# Tuning a nanobody's interface with Endonuclease V

Target, bacterial Endonuclease V: MTRINIIDPALLSDQHLMAEYHEIFMVPASLRRSLRTRSISAIMDSVPMQYTLNKGHVLFFYDKRAYLAERYETLKEHLTGRGFNLDPARADFPLHGIPDGFLKGWTPTEEERHAAECIIFKRLEEKLSMRPEWYRWTQRREA

Starting binder, a nanobody (VHH): DVQLVESGGGLVQPGGSLRLSCAASESISSIDVMAWYRQGPGEQRELVAVIFPSDVTAYADSVKGRFTISRDNAKNMVYLLMSNLRPEDTAVYYCNRGGYSPWGQGTQVTVSS

Here is the predicted structure of the unmutated complex.
Amino acid sequence: MTRINIIDPALLSDQHLMAEYHEIFMVPASLRRSLRTRSISAIMDSVPMQYTLNKGHVLFFYDKRAYLAERYETLKEHLTGRGFNLDPARADFPLHGIPDGFLKGWTPTEEERHAAECIIFKRLEEKLSMRPEWYRWTQRREA
Amino acid sequence: DVQLVESGGGLVQPGGSLRLSCAASESISSIDVMAWYRQGPGEQRELVAVIFPSDVTAYADSVKGRFTISRDNAKNMVYLLMSNLRPEDTAVYYCNRGGYSPWGQGTQVTVSS
């Protein structure tokens, strides 16, 4: 399942940061597939009201494309700052051909943010515990 | 709103040590993720060290083995023990909870050869 984090990208390991950078494109791809067979209103009605890391995670972001575009720019900045070379073909977040009603921002309430972060941080902590030498935070200035 | 105040920075020679402190205005609970960040002149803020609720820690590769993050929840304190300092460690160091605004003023660390 695709993971769109809401935490500061600086807290993500190289592996998790790169994974989100790649996987965030799955949201527009999934939305485009749905638009081939479903009406805009039917899709909008299916968007969950709350952020979750489980069922409905990708659907939640269907109408938050402005938020995703901003997040994508931030992900690129962090990856470049760590010294990774990014594919020029992926320079822009894919907004082409998506109806404007899906181009909303998103600002979680403090309660929504805290609840989601508890889950995200717990999952990160568990992965670090299982593979402490695998997850890395590279810094460019040490090249 | 938790306010975080960084202290303990200063001017130090290469190879030296410093201990940074982060005092919180409210209780730091064992469920909070606490982190040290740094920002050099003209650079993007970057993660230095993080401590998770179970006291799992992670470090930027450039500081691994030289820096140690710790916390004392009873005193509402987070620490960064820095050893074997290098000129490239020169930055303003910030303590933060989960990467959220607002950020404190930070504490300047200068490693001068």
């Amino acid at each position: 399942m695709t993971r769109i984090n809401i935490i500061d990208p600086a807290l993500l390991s190289d592996q998790h940061l790169m994974a989100e950078y790649h996987e965030i494109f799955m949201v527009p791809a999934s939305l485009r597939r749905s638009l081939r067979t479903r009406s805009i209103s039917a899709i909008m009605d299916s968007v969950p009201m709350q952020y979750t890391l489980n069922k409905g995670h990708v659907l939640f972001f269907y109408d938050k494309r402005a938020y995703l575009a901003e997040r994508y720019e931030t992900l690129k900045e962090h990856l470049t700052g760590r010294g990774f070379n990014l594919d020029p073909a992926r320079a822009d977040f894919p907004l082409h051909g998506i109806p404007d009603g899906f181009l909303k921002g998103w600002t979680p309430t403090e309660e929504e943010r805290h609840a989601a972060e508890c889950i995200i941080f717990k999952r990160l902590e568990e992965k670090l515990s299982m593979r402490p030498e695998w997850y890395r935070w590279t810094q460019r200035r040490e090249a | 709103d938790v306010q975080l105040v960084e202290s303990g920075g200063g001017l130090v020679q290469p190879g030296g040590s410093l201990r940074l402190s982060c005092a919180a205005s409210e209780s730091i609970s064992s469920i909070d993720v606490m982190a040290w960040y740094r920002q050099g002149p003209g650079e993007q803020r970057e993660l230095v060290a993080v401590i998770f609720p179970s006291d799992v820690t992670a470090y930027a590769d450039s500081v691994k083995g030289r820096f140690t993050i710790s916390r004392d929840n009873a005193k509402n304190m987070v620490y960064l023990l820095m050893s074997n300092l290098r000129p490239e460690d020169t930055a303003v160091y910030y303590c933060n909870r989960g990467g959220y605004s607002p950020w404190g003023q930070g504490t300047q660390v200068t490693v001068s050869s």

Residues are numbered sequentially along each chain, without an antibody numbering scheme. Every structure here is a prediction, and every change in binding is a computational model's judgement of that structure rather than a measurement.

The site combines helices and loops. The binder's CDR2 lies against a helical stretch carrying the target's Leu124, Glu125 and Leu128, while Val33 of CDR1 touches target Phe121. CDR3 reaches the target's Arg113 and Glu117. The nanobody framework also takes part, meeting target Asp8, Ala10 and Leu11 and the loop from Arg136 to Arg141.

Each candidate carries one mutation and is compared with the template, the best design so far.

## The aromatic residues of CDR2 and CDR3

The Phe52Leu mutant should bind the target far less avidly than the template. In CDR2, the binder's Phe52 rests against target Leu124, Glu125 and Leu128, whereas leucine makes no lasting contact. Binder Tyr37 also loses its packing with target Ala10, and binder Val56 with target Glu125. Leucine is hydrophobic too, but probably lacks the reach and broad face needed here.

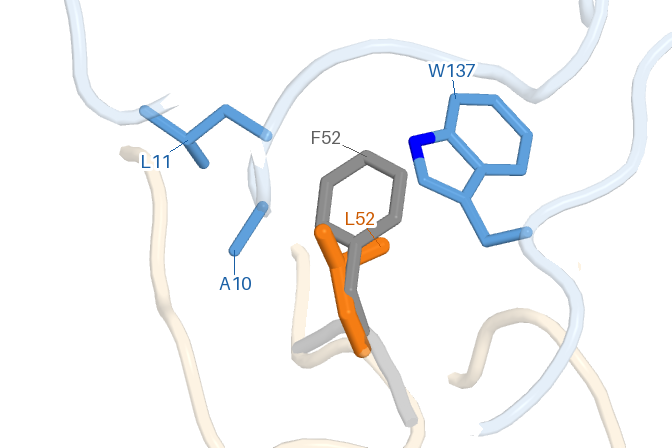
Phe52Leu near target Ala10, Leu11 and Trp137, with the old binder laid onto the new pose, the old side chain in gray, the new in orange and target residues in blue. The close-ups each come from a single predicted structure, whose polar contacts are dashed; some don't hold up in repeat predictions, and the text doesn't count them.

With Tyr100Asp, the binder is predicted to bind much less tightly. The CDR3 tyrosine lies against target Arg113 and Glu117 and hydrogen-bonds to the latter. With aspartate, the model finds no reliable placement for the binder. A likely cause is that the short acid gives up the ring's packing and brings negative charge toward Glu117.

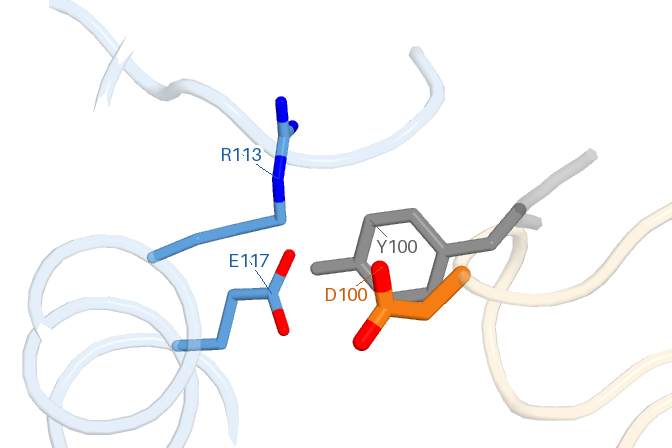
Tyr100Asp beside target Arg113 and Glu117, with the variant laid onto the earlier design's pose.

## Around target Leu11 and Phe121

After Gly98Arg, the predicted affinity for the target is higher. The CDR3 glycine only grazes target Asp8, Leu11 and Phe121. Arginine forms a salt bridge with target Glu117, hydrogen-bonds to His114 and lies against Phe121. It seems to suit this mixed surface because its long stalk can cover a hydrophobic ring while its charged tip finds polar partners. This candidate becomes the template.

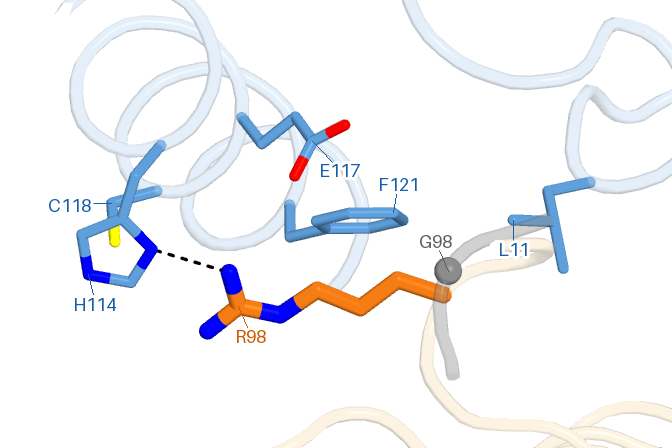
Gly98Arg among target Leu11, His114, Glu117, Cys118 and Phe121.

The mutation Ala35Arg is expected to loosen the binder's hold greatly. Ala35, in CDR1, just brushes target Leu11, and the arginine candidate has no dependable bound structure. The position probably offers little room, and burying a charge beside a leucine would add to the cost.

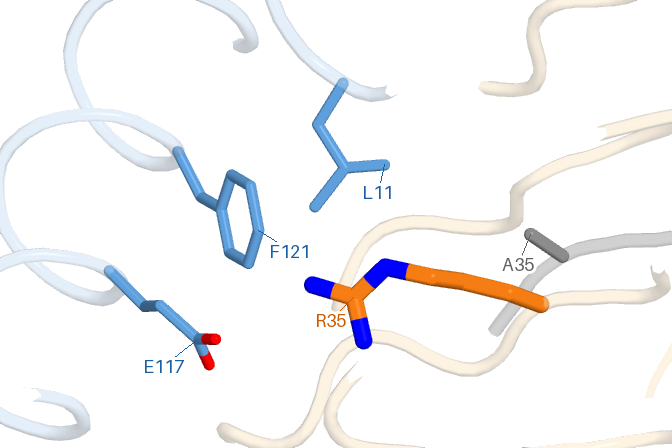
Ala35Arg near target Leu11, Glu117 and Phe121.

The Arg98Trp variant looks, in the model, like a far worse binder than the template. Tryptophan keeps contact with target Phe121 and adds Ile7 and Leu11, but gives up the bonds to His114 and Glu117. Elsewhere, binder Leu47 loses target Ala10, binder Tyr100 stops packing against target Glu117, and the salt bridge from binder Asp61 to target Arg136 opens. Extra hydrophobic contact apparently cannot replace arginine's polar bonds, and the bulky ring may shift the whole binder.

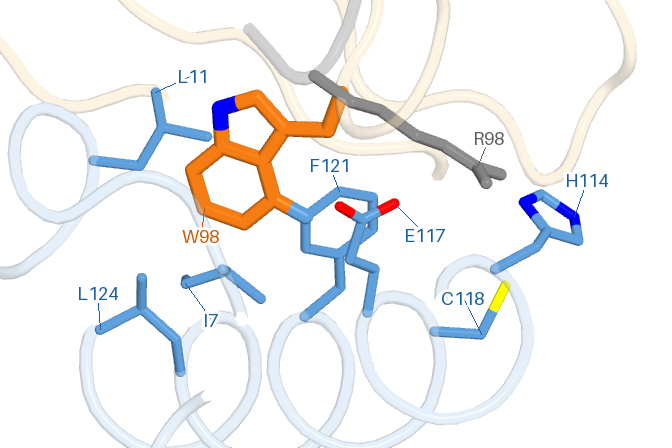
Arg98Trp among target Ile7, Leu11, His114, Glu117, Cys118, Phe121 and Leu124.

## CDR2 and the small residues of CDR1 and CDR3

The Val56Lys mutant should bind far less avidly than the template. In the template, Val56 of CDR2 nestles against target Glu125 and Leu128. Lysine could in principle pair with that glutamate, yet the model cannot settle on a bound arrangement. The spot may depend on valine's compact shape, which a long, flexible chain cannot reproduce.

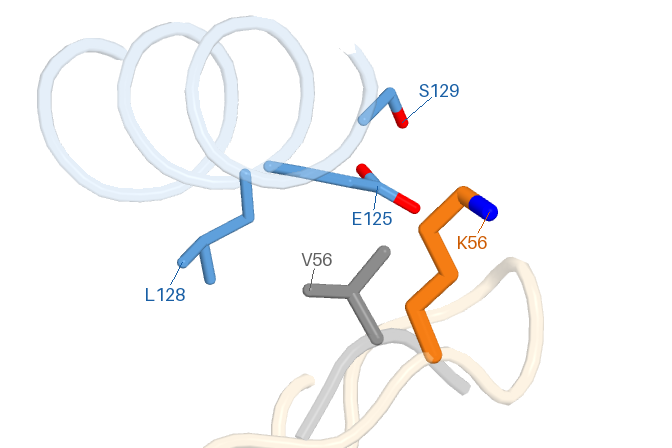
Val56Lys beside target Glu125, Leu128 and Ser129.

With Ala35Met, the binder appears in the prediction to bind less tightly. Where alanine hardly reaches target Leu11, methionine presses against both Leu11 and Phe121, but binder Leu47 loses contact with target Ala10. Since charged and uncharged replacements both fare worse, size is the likely shared problem: a longer side chain may prop the surfaces apart.

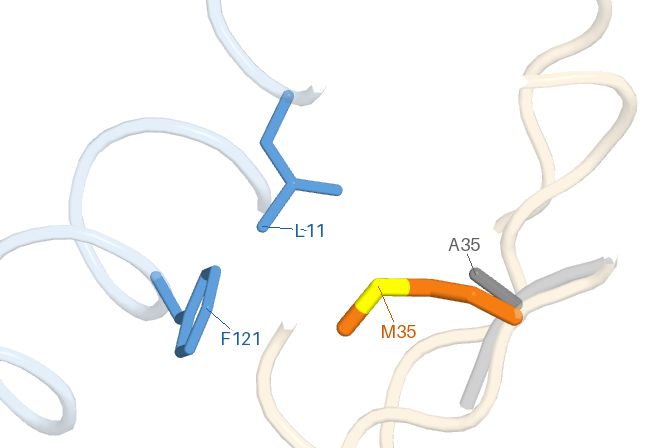
Ala35Met beside target Leu11 and Phe121.

After Gly99Ser, the computed affinity is lower. This CDR3 glycine only skims target Asp8 and Leu11. Serine rests against Leu11 and hydrogen-bonds to target Glu117, while binder Leu47 again loses target Ala10. The new contacts do not explain the decline, though the loop may need glycine's backbone freedom or small size.

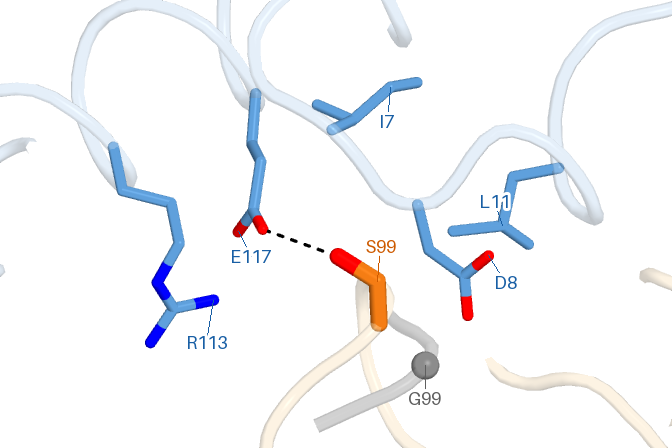
Gly99Ser among target Ile7, Asp8, Leu11, Arg113 and Glu117.

For Val56Ile, the predicted effect is a looser hold on the target. Isoleucine is just one carbon larger than valine, yet it trades contact with target Glu125 and Leu128 for Ser129. A salt bridge gained between binder Glu46 and target Arg141 evidently does not compensate. Together with the lysine result, this suggests a close fit with little tolerance for extra length.

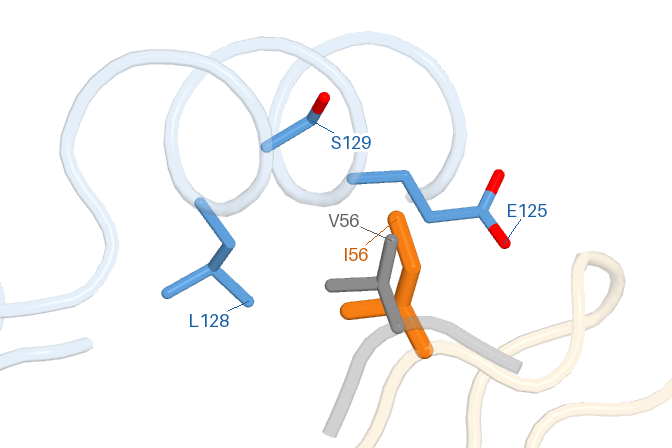
Val56Ile beside target Glu125, Leu128 and Ser129.

The Ala58Gly variant is modelled as a worse binder than the template. The methyl group of Ala58, in CDR2, sits against target Leu128 and Trp137, and glycine scarcely reaches either. Binder Phe52 also loses contact with Leu128. That single methyl seems to complete a hydrophobic cluster shared by the two proteins.

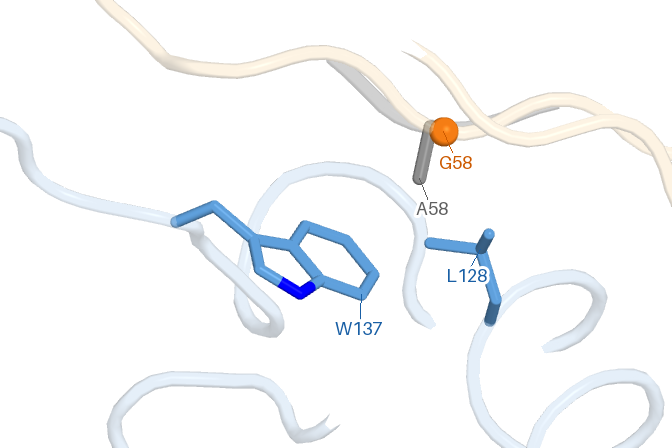
Ala58Gly beside target Leu128 and Trp137.

The Gly99Asn mutant should bind less avidly than the template. Asparagine turns glycine's glancing contact with target Asp8 into packing and a hydrogen bond, so the contacts alone leave the result unexplained. Serine and asparagine bond to different partners and both fall short, which points to a preference for glycine itself.

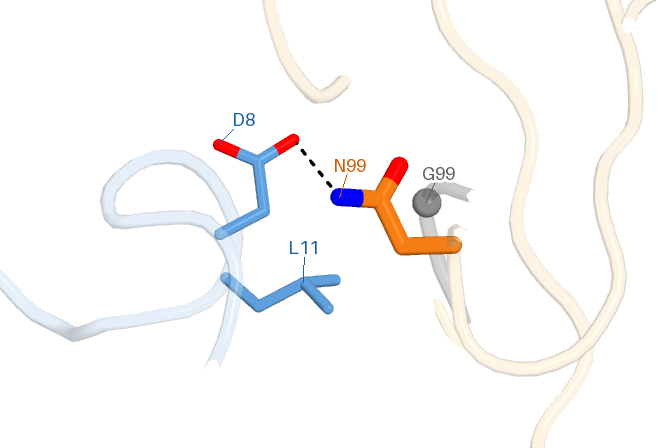
Gly99Asn beside target Asp8 and Leu11.

## The helical face from target Glu110 to Leu128

With Phe52Trp, the binder is expected to bind less tightly. Tryptophan keeps the template's contacts with target Phe121, Leu124, Glu125 and Leu128 and adds a hydrogen bond to the Phe121 backbone. Binder Arg98 also gains packing against target Glu117. However, binder Ser54 loses its backbone hydrogen bond to target Glu125, and the binder's Leu47 and Asp61 lose, respectively, the packing with target Ala10 and the salt bridge to target Arg136. The larger ring probably fits only by displacing other parts of the interface.

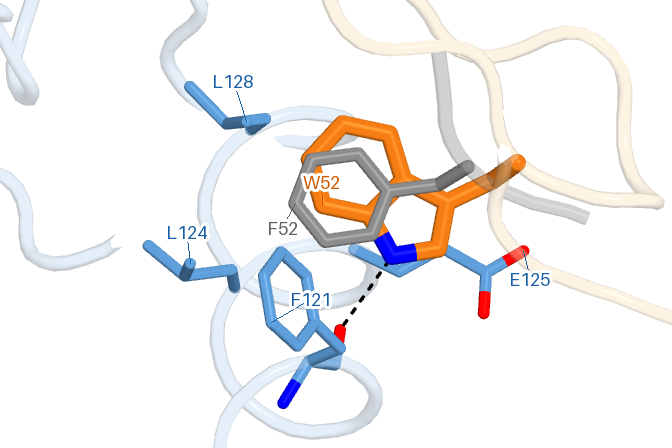
Phe52Trp against target Phe121, Leu124, Glu125 and Leu128.

After Arg98Tyr, the modelled affinity is much lower. Tyrosine touches target Ile7, Asp8, Leu11, Glu117 and Phe121 and hydrogen-bonds to the Asp8 backbone, but arginine's salt bridge to Glu117 and hydrogen bond to His114 are gone. Binder Tyr100 no longer packs against target Arg113 or Glu117, and binder Leu47 parts from target Ala10. As with tryptophan, a rigid ring seems to sacrifice the polar anchor and unsettle its neighbours.

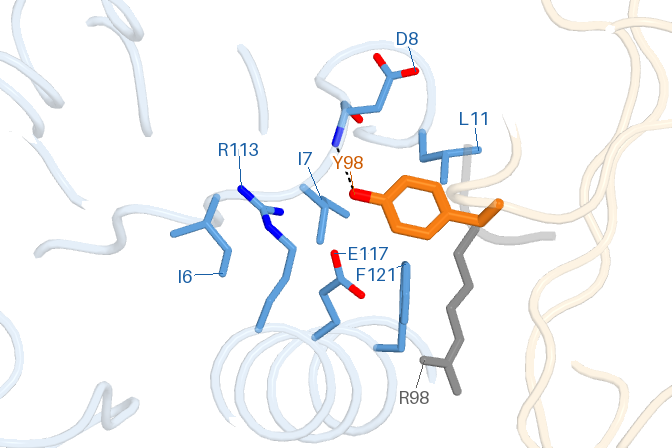
Arg98Tyr among target Ile6, Ile7, Asp8, Leu11, Arg113, Glu117 and Phe121.

The change Ala58Trp is predicted to leave a far looser hold. Alanine fits against target Leu128 and Trp137, whereas tryptophan yields no trustworthy complex. Given the glycine result, this space appears to have room for a methyl group and to benefit from one, but not to accept a double ring.

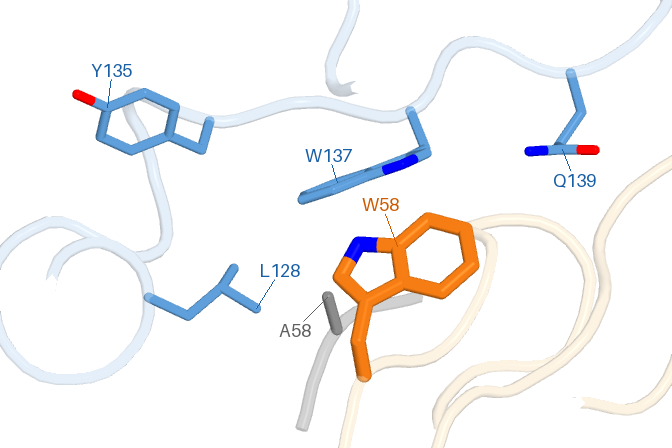
Ala58Trp near target Leu128, Tyr135, Trp137 and Gln139.

The Tyr100Arg variant looks, by prediction, like a better binder than the template. Arginine keeps tyrosine's packing against target Arg113 and Glu117, replaces the hydrogen bond to Glu117 with a salt bridge, and forms another with target Glu110. It does lie near the like charge of Arg113, but the two glutamates presumably outweigh that repulsion. This reading also fits the poor result with aspartate. The mutation is carried forward.

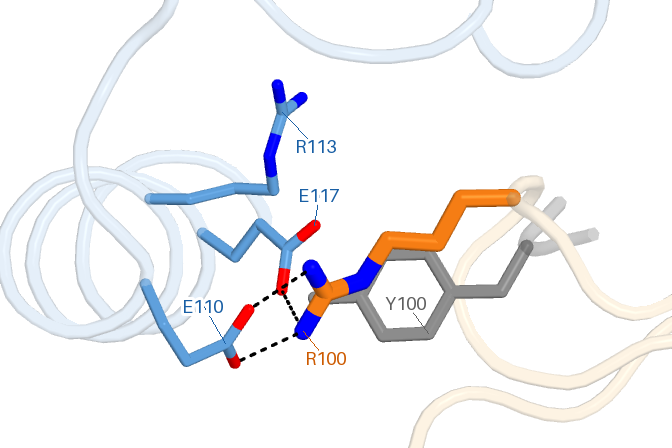
Tyr100Arg beside target Glu110, Arg113 and Glu117.

## The complex as a whole

The best design overall combines Gly98Arg and Tyr100Arg. It is predicted to bind far more strongly than the starting nanobody, and its interface is modelled with confidence.

Final sequence: DVQLVESGGGLVQPGGSLRLSCAASESISSIDVMAWYRQGPGEQRELVAVIFPSDVTAYADSVKGRFTISRDNAKNMVYLLMSNLRPEDTAVYYCNRRGRSPWGQGTQVTVSS

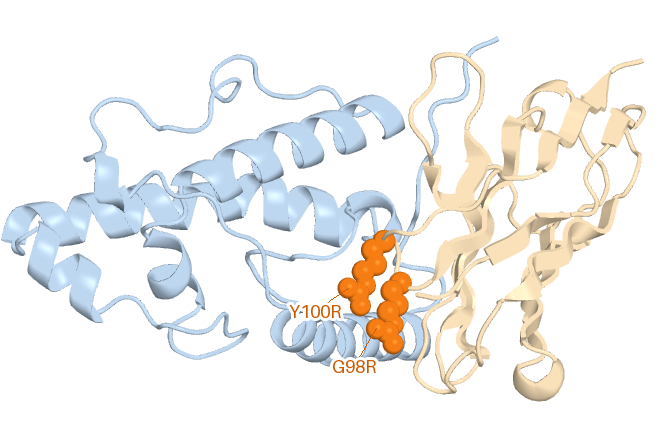
The whole final complex, with the target in pale blue, the binder in pale orange and the side chains that differ from the start as orange spheres.

## What this target wants from a binder

In CDR3, the predictions favor long, positively charged side chains at positions 98 and 100. Both arginines pair with target Glu117, with Arg98 also reaching target His114 and Phe121, and Arg100 reaching target Glu110. Large aromatic rings at 98 and aspartate at 100 are strongly disfavored. Between the arginines, glycine is preferred to serine or asparagine.

In CDR2, the predictions favor an exact fit around target Leu128: phenylalanine at 52, valine at 56 and alanine at 58. Positions 52 and 58 fare worse with both the smaller and the larger residues tried, and 56 with both longer ones. Position 35 in CDR1 is likewise best kept small.

The framework supplies much of the remaining modelled interface. Binder Tyr37 and Leu47 cover the target's Asp8 to Leu11 region, while binder Arg38, Glu46, Leu47 and residues 60 to 62 engage the target loop from Arg136 to Arg141. These positions are not mutated here, so their preferences are untested. Several weaker candidates add local contacts while losing the one between binder Leu47 and target Ala10, so the predictions favor new contacts that leave the rest of the binder seated as it is.